# Substitutions in a minibinder against signal recognition particle 9 kDa protein

The target was the signal recognition particle 9 kDa protein from Eurotatoria, or possibly one domain of it. Its binding site comprised an exposed β-strand bearing several basic side chains and an adjoining, methionine-rich helical surface.

Target sequence: MYINSWEEFAKQAERLYLNDPMRCRLCIKYRNELLILRLTDDRTCLQYKTKYAQDIKKAEKFMSQLMRHMASKEL

Starting sequence of the 78-residue minibinder: PKARFVVLILYVDKDGDEVIDITAAPSPEEGVEKTNEVVRRLLEEDEIGEDTPVIYIIAKLKGGELEPTIVVMNAKDQ

Predicted structure:
């Protein structure tokens, strides 16, 4: 399912990830000037795409935040 | 349970697209196993070839910063 809004994608992706962090896979694909971002837990698949640099920057920040959470110790 | 490691798998697919695949693992050993499973699947689906370089990085959070604990170049190995 493609979500057109970055903000809506980020909200739904965060919820999907927090529901089952160990099942989630984040895939980032760069094609020419297009970035495609996919988050899936093998049941739900959320996708977002953009060609605009400002949106790519937001996606890369989201990726960094997700990686930090994946690698964090239990708090 | 929380993961303690992040695994990044980087490659260029058959269409020339740069791909980063990111997942969590509870140990470096399980991170390597997840990487091997991904590479095996990509080969089976013809998304990569046998001579396609695949880079994987296993990183953990240390002192608030992501630090790689294992970095391996070329999963096509010896």
């Amino acid at each position: 399912m493609y979500i057109n809004s970055w903000e809506e994608f980020a909200k739904q992706a965060e919820r999907l990830y927090l529901n089952d962090p160990m099942r989630c896979r984040l895939c980032i694909k760069y094609r020419n000037e297009l970035l495609i971002l996919r988050l899936t837990d093998d049941r739900t698949c959320l996708q977002y795409k953009t060609k605009y640099a400002q949106d790519i920057k937001k996606a890369e920040k989201f990726m960094s935040q997700l990686m930090r959470h994946m690698a964090s110790k239990e708090l | 349970p929380k993961a303690r490691f992040v695994v990044l798998i980087l490659y260029v697919d058959k269409d020339g697209d740069e791909v980063i695949d990111i997942t969590a693992a509870p140990s470096p050993e399980e991170g390597v196993e997840k990487t091997n499973e991904v590479v095996r699947r990509l080969l089976e689906e013809d998304e990569i070839g046998e001579d396609t370089p695949v880079i994987y990085i296993i990183a953990k959070l240390k002192g608030g910063e992501l630090e790689p604990t294992i970095v391996v170049m070329n999963a096509k190995d010896q």

All structures and binding outcomes described here were computed, and none was measured. Each variant carried several script-chosen substitutions and was compared with the current lead, the best design up to that point, so explanations involving a single residue are inferences.

## L8I/I20A/A59G

The variant L8I/I20A/A59G ranked far lower than the starting design. In the binder's second strand, Ala20 kept the backbone hydrogen bond to target Ile28 but lost the packing that isoleucine had supplied. In the first strand, Ile8 only grazed target Met67, against which leucine had rested. Gly59 gave up a marginal contact with target Ala71 and may have loosened the third strand, since glycine favors β-structure poorly.

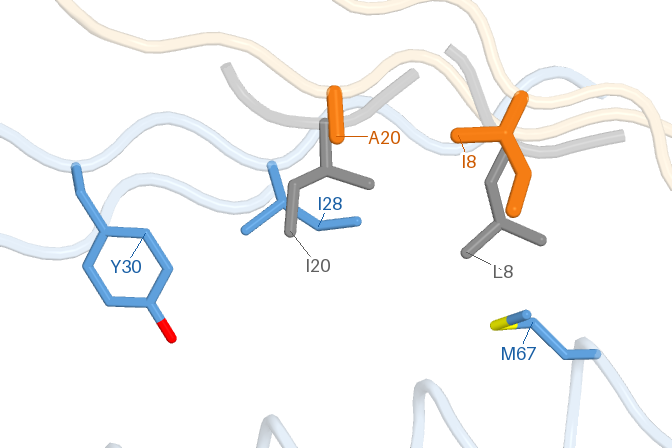
I20A and L8I near target Ile28, Tyr30 and Met67, with old side chains in gray, new ones in orange and target residues in blue. The close-ups each come from a single predicted structure, whose polar contacts are dashed; the text follows the consensus of the predictions, so the two can differ.

## E18R/T23L/R41E

The predicted effect of E18R/T23L/R41E was large and positive, and this variant became the current lead. Arg41, in the binder's helix, had placed a positive charge beside target Arg25, whereas Glu41 formed a salt bridge with it. In the second strand, Leu23 exchanged threonine's hydrogen bond to the target Cys24 backbone for packing against Arg25, and Arg18 added side-chain contact with target Tyr30. Relief of charge repulsion plausibly contributed, although no substitution was tested alone.

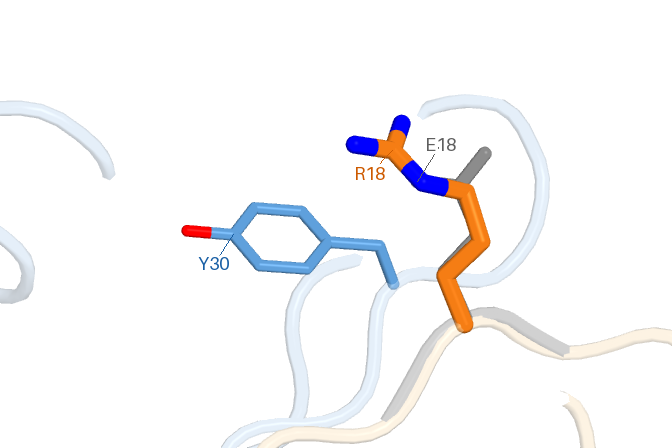
E18R beside target Tyr30.

## P1S/R4K/R18H

P1S/R4K/R18H scored below the current lead. In the binder's N-terminal loop, Arg4 had lain against target Ala71 and formed a salt bridge with Glu74, while the shorter Lys4 made only glancing contacts. His18 kept the backbone bond to target Tyr30 without the side-chain packing, and Ser1 lost a faint contact with target Leu75.

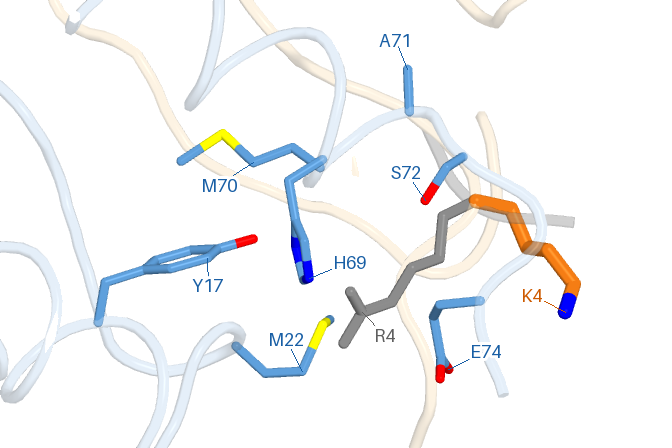
R4K with surrounding target residues, including Met70, Ala71, Ser72 and Glu74.

## R4K/I20V/L42A

Predicted affinity was lower for R4K/I20V/L42A. Lys4 reached target Ala71 and Leu75 but again lacked the salt bridge to Glu74. Val20 preserved the backbone bond to target Ile28, and helix position 42 had no persistent target contact with either side chain. Recurring in a second lower-ranked variant, R4K suggested that positive charge alone could not replace arginine's longer reach and guanidinium group.

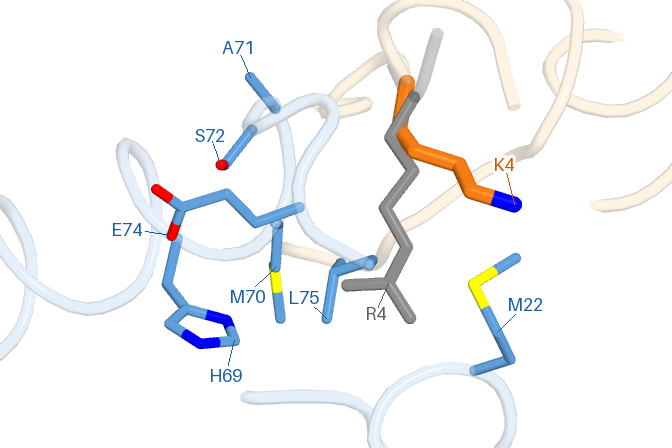
R4K near target Ala71, Glu74 and Leu75.

## A3Q/L66F/V71Y

A3Q/L66F/V71Y ranked higher and became the current lead, adding to E18R/T23L/R41E. In the N-terminal loop, Ala3 had touched target Lys73, whereas Gln3 hydrogen-bonded to the backbone of target Ala71. In the fourth strand, Phe66 retained leucine's contact with target Met67 and extended to Arg68. Binder Tyr71, like the valine before it, made no lasting target contact. Either the new hydrogen bond or the broader aromatic surface at position 66 could have helped.

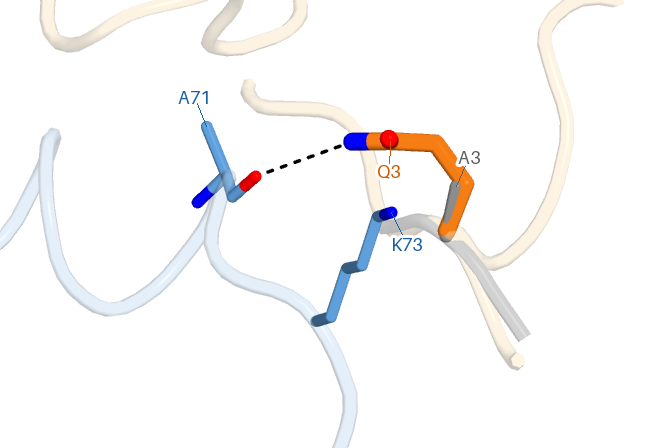
A3Q with target Ala71 and Lys73.

## F5Y/R18H/P26L

F5Y/R18H/P26L scored about level with the current lead. Tyr5 remained at the fringe of target Met70 and Ala71, and binder loop residue Leu26 met target Met22 as proline had. His18 again lost the packing against target Tyr30. Its tolerance here pointed toward R4K as the cause of the decline in P1S/R4K/R18H.

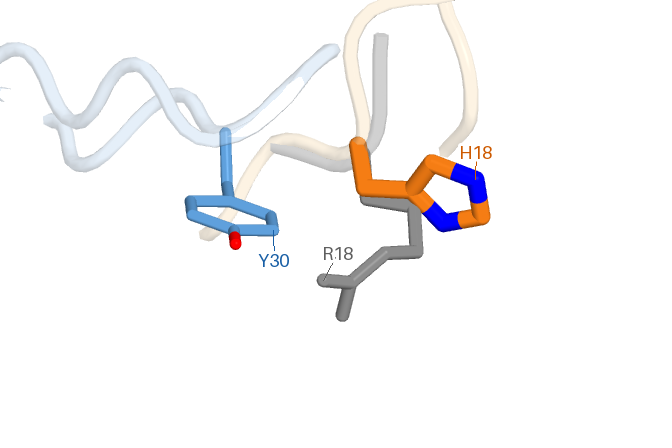
R18H beside target Tyr30.

## R4W/I20V/V38D

R4W/I20V/V38D had a strongly negative predicted effect. In the current lead, Arg4 hydrogen-bonded to the backbone of target His69 and Ser72. Trp4 instead bonded to the target Lys73 backbone and lay against Met22, Lys73 and Leu75. In the binder's helix, Asp38 replaced valine's packing against target Arg25 with a salt bridge, while Val20 gained contact with target Ile28. These gains may have been outweighed by the loss of arginine's bonds or by aspartate's low helix propensity.

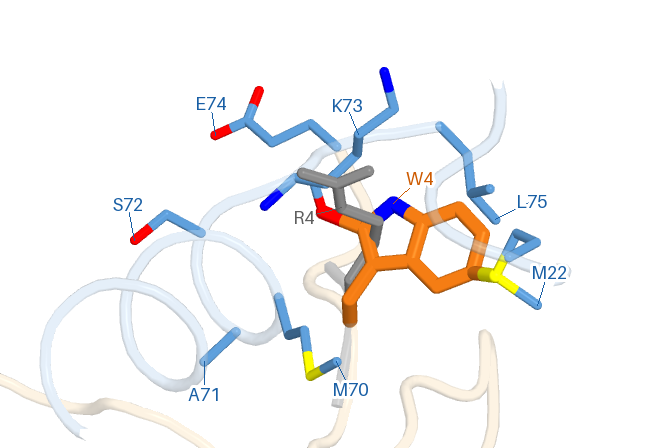
R4W among target Met22 and residues Met70 to Leu75.

## P1E/R18Y/K60W

Predicted affinity was essentially unchanged by P1E/R18Y/K60W. Tyr18 held the backbone bond to target Tyr30 but did not reproduce arginine's packing. Glu1 and third-strand Trp60 only skimmed the target, as their predecessors had, which probably explained why such different side chains were accepted.

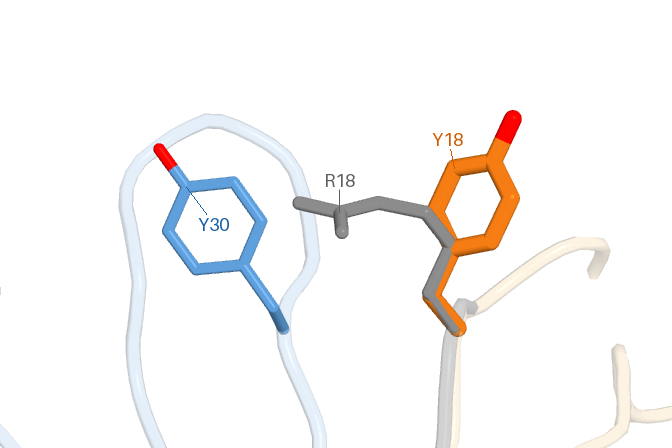
R18Y beside target Tyr30.

## I22L/V38L/G64K

I22L/V38L/G64K ranked about equal to the current lead. Like isoleucine, second-strand Leu22 paired with the backbone of target Leu26 and filled the hydrophobic patch formed by Leu26, Met63, Met67 and Met70. Leu38 stayed against target Arg25, and loop residue Lys64 kept the backbone hydrogen bond to target Arg68. Binder Glu41 lost its salt bridge to Arg25, suggesting that removing the earlier repulsion mattered more than forming this pair.

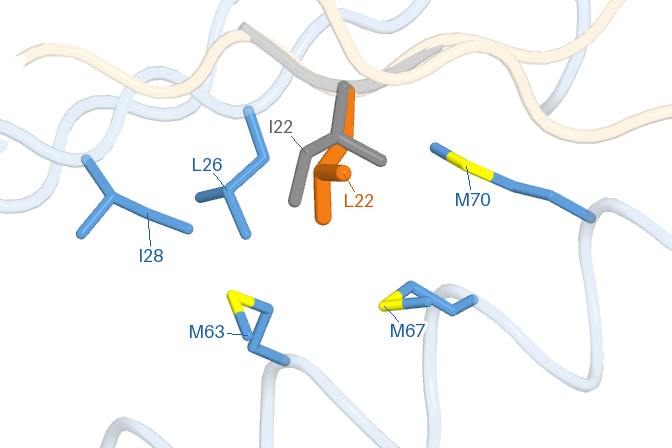
I22L against target Leu26, Ile28, Met63, Met67 and Met70.

## F5V/I22V/A24L

The predicted effect of F5V/I22V/A24L was negative. Val22 kept its backbone pairing, but its shorter side chain no longer reached target Leu26 or Met67. Further along the strand, Leu24 added target Pro21 to alanine's contacts with Met22 and Met70, while Val5 lost only marginal contacts. Incomplete filling of the hydrophobic patch was a likely cause.

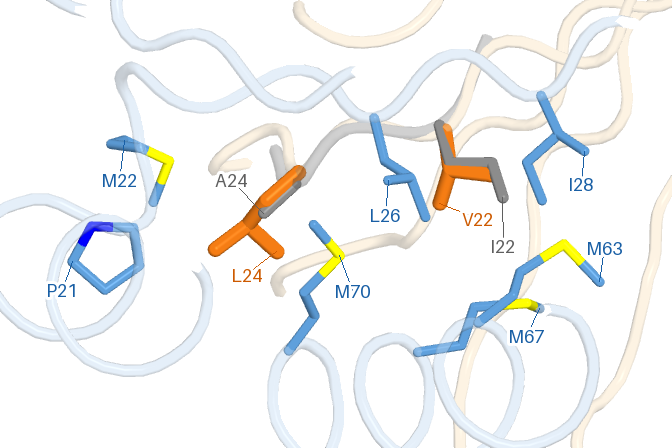
I22V and A24L with target Pro21, Met22, Leu26, Ile28, Met63, Met67 and Met70.

## Q3W/R4Y/I22Q

Q3W/R4Y/I22Q scored far below the current lead. Gln22 retained the backbone bond to target Leu26 but lost all of isoleucine's packing, consistent with a polar amide being ill-suited to a leucine and methionine surface. Trp3 and Tyr4 gave up the hydrogen bonds to the target backbone at His69, Ala71 and Ser72, although Tyr4 settled against target Met22 and Met70. Disrupting both regions together may account for the size of the drop.

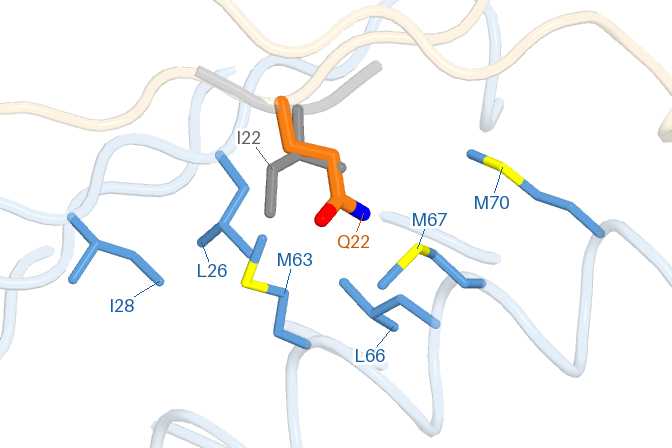
I22Q facing target Leu26, Ile28, Met63, Leu66, Met67 and Met70.

## V6L/D21Q/A24K

With V6L/D21Q/A24K, the predicted effect was neutral. First-strand Leu6 covered target Met67, Met70 and Ala71, as valine had. Gln21 replaced aspartate's salt bridge to target Arg25 with a hydrogen bond. Lys24 kept alanine's contacts, reached target Pro21 and formed a salt bridge with target Glu74. The changes may have been individually minor or may have offset one another.

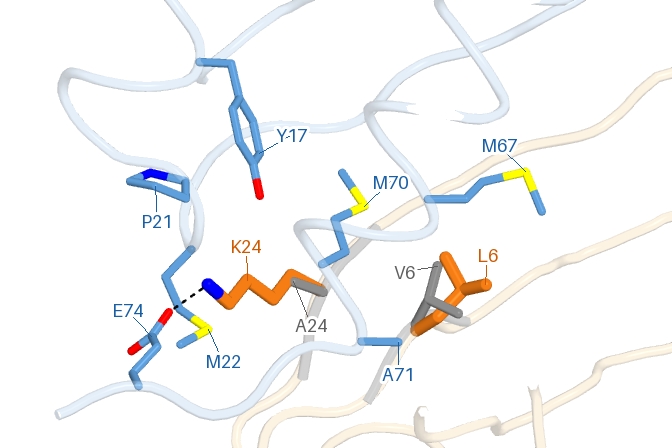
A24K and V6L near target Pro21, Met22, Met67, Met70, Ala71 and Glu74.

## F5Y/D17N/I20V

F5Y/D17N/I20V ranked alongside the current lead. Second-strand Asn17 still lay against target Lys29 and Arg31 but, being uncharged, lost the salt bridge to Arg31. Val20 added packing against target Ile28, and Tyr5 stayed peripheral. New bonds from binder Asp15 to target Arg31 and from binder Glu47 to target Lys29 may have compensated.

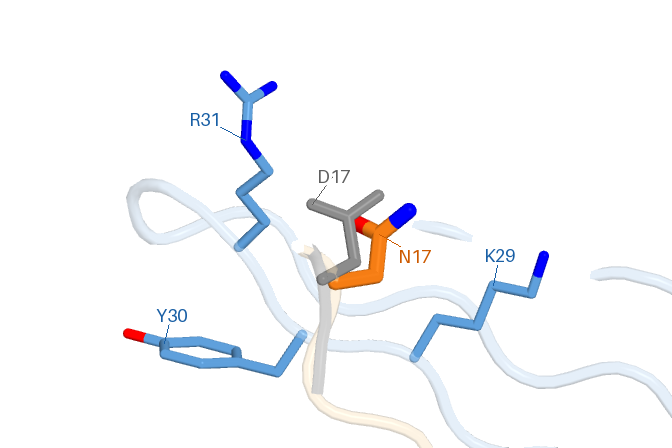
D17N with target Lys29, Tyr30 and Arg31.

## V19M/L23F/K60L

V19M/L23F/K60L left predicted affinity about the same. Met19 and Phe23 preserved the contacts with target Lys29 and Arg25, respectively, and Leu60 remained marginal. The long stems of these basic target residues appeared to accept nonpolar partners of various sizes. Binder Asp13 lost its salt bridge to Lys29 at no evident net cost.

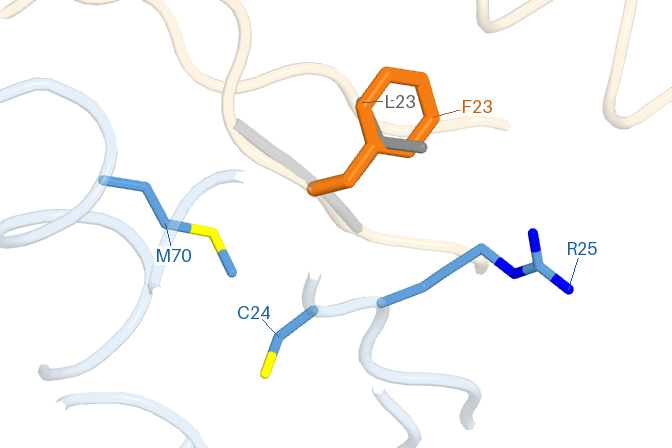
L23F near target Cys24, Arg25 and Met70.

## R18D/K60Y/E65Y

R18D/K60Y/E65Y scored on a par with the current lead. Asp18 reversed the charge and lost the packing against target Tyr30 while keeping the backbone bond, implying that E18R had contributed little to the earlier gain. Tyr60 only brushed target Ala71, and fourth-strand Tyr65 lost glutamate's faint contact with target Arg68.

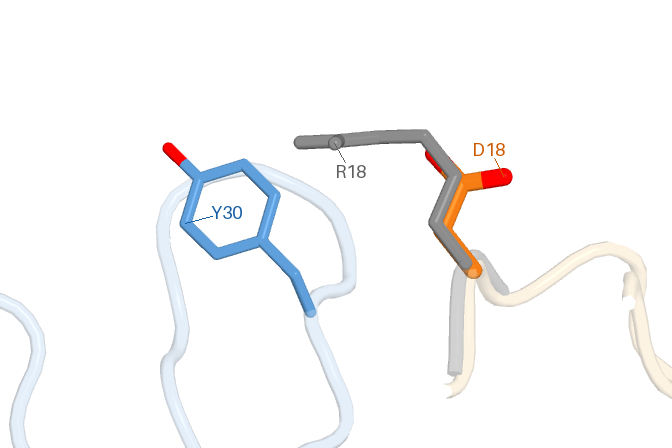
R18D beside target Tyr30.

## R4A/L23V/A59L

R4A/L23V/A59L ranked lower than the current lead. Ala4 could not supply arginine's hydrogen bonds to target His69 and Ser72. Val23 maintained contact with target Arg25, and position 59 shifted from grazing target Ala71 to grazing Met67. The result fitted the other replacements of Arg4, although an effect of the bulkier Leu59 could not be excluded.

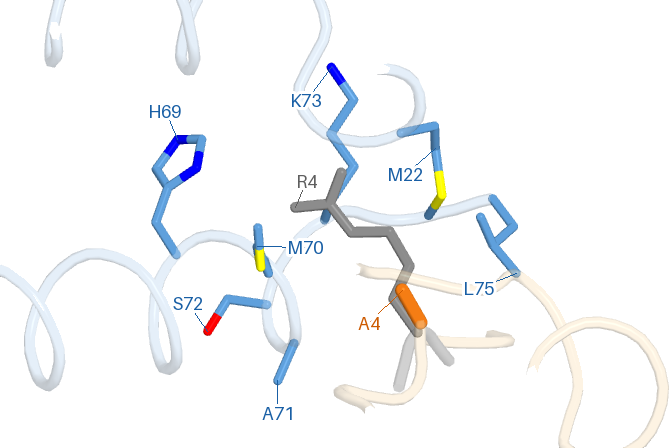
R4A with nearby target residues, including Met22, His69 and Ser72.

## K2N/A24Y/G64Y

Predicted affinity was much lower for K2N/A24Y/G64Y. Loop residue Asn2 lost lysine's backbone bond and packing with target Glu74, and Tyr64 lost the backbone bond to target Arg68 that both glycine and lysine had made. Tyr24 gained a hydrogen bond and packing with target Tyr17, but binder Val6 and Leu8 lost contact with target Ala71 and Met67, respectively. One or both new rings may have displaced the binder from the target helix.

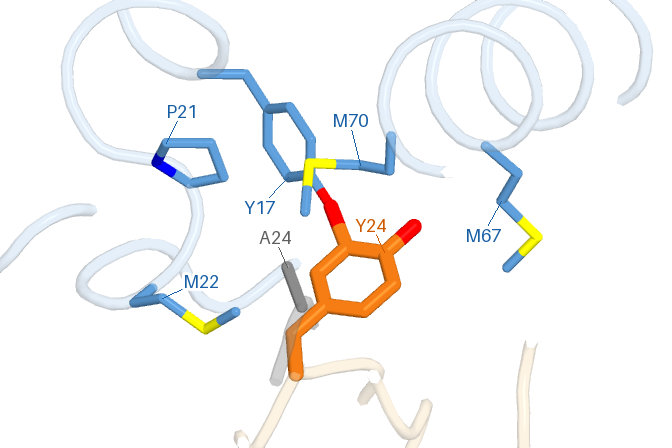
A24Y among target Tyr17, Pro21, Met22, Met67 and Met70.

## The design carrying A3Q/E18R/T23L/R41E/L66F/V71Y

The best design combined E18R/T23L/R41E with A3Q/L66F/V71Y. It ranked far higher than the starting design, and its interface was predicted with confidence.

Final sequence: PKQRFVVLILYVDKDGDRVIDILAAPSPEEGVEKTNEVVRELLEEDEIGEDTPVIYIIAKLKGGEFEPTIYVMNAKDQ

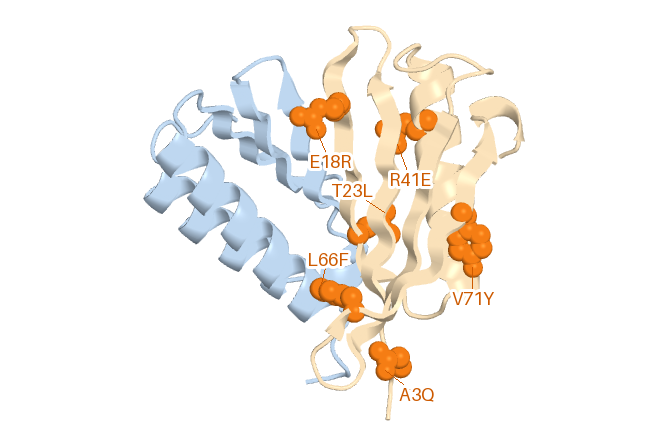
The whole final complex, with the target in pale blue, the binder in pale orange and side chains that differ from the start as orange spheres.

## What the predictions favor

The predictions favored a binder strand whose backbone at positions 18, 20 and 22 paired with target Tyr30, Ile28 and Leu26. Position 18 accepted diverse side chains, and position 20 accepted isoleucine or valine. Position 22 appeared to need isoleucine or leucine to fill the methionine-rich patch, with nonpolar residues at binder positions 6, 8, 61 and 66 covering the adjoining helix.

Around target Arg25, the preferred arrangement had nonpolar side chains at binder positions 23 and 38 and glutamate rather than arginine at 41. At the end of the target helix, binder Gln3 and Arg4 supplied hydrogen bonds to the backbone, and every variant that replaced Arg4 ranked lower, though always with other substitutions present.

With the same caveat, the predictions argued against positive charge at binder position 41, a smaller or polar residue at 22, alanine at 20, aspartate at 38, and tyrosines at 24 and 64.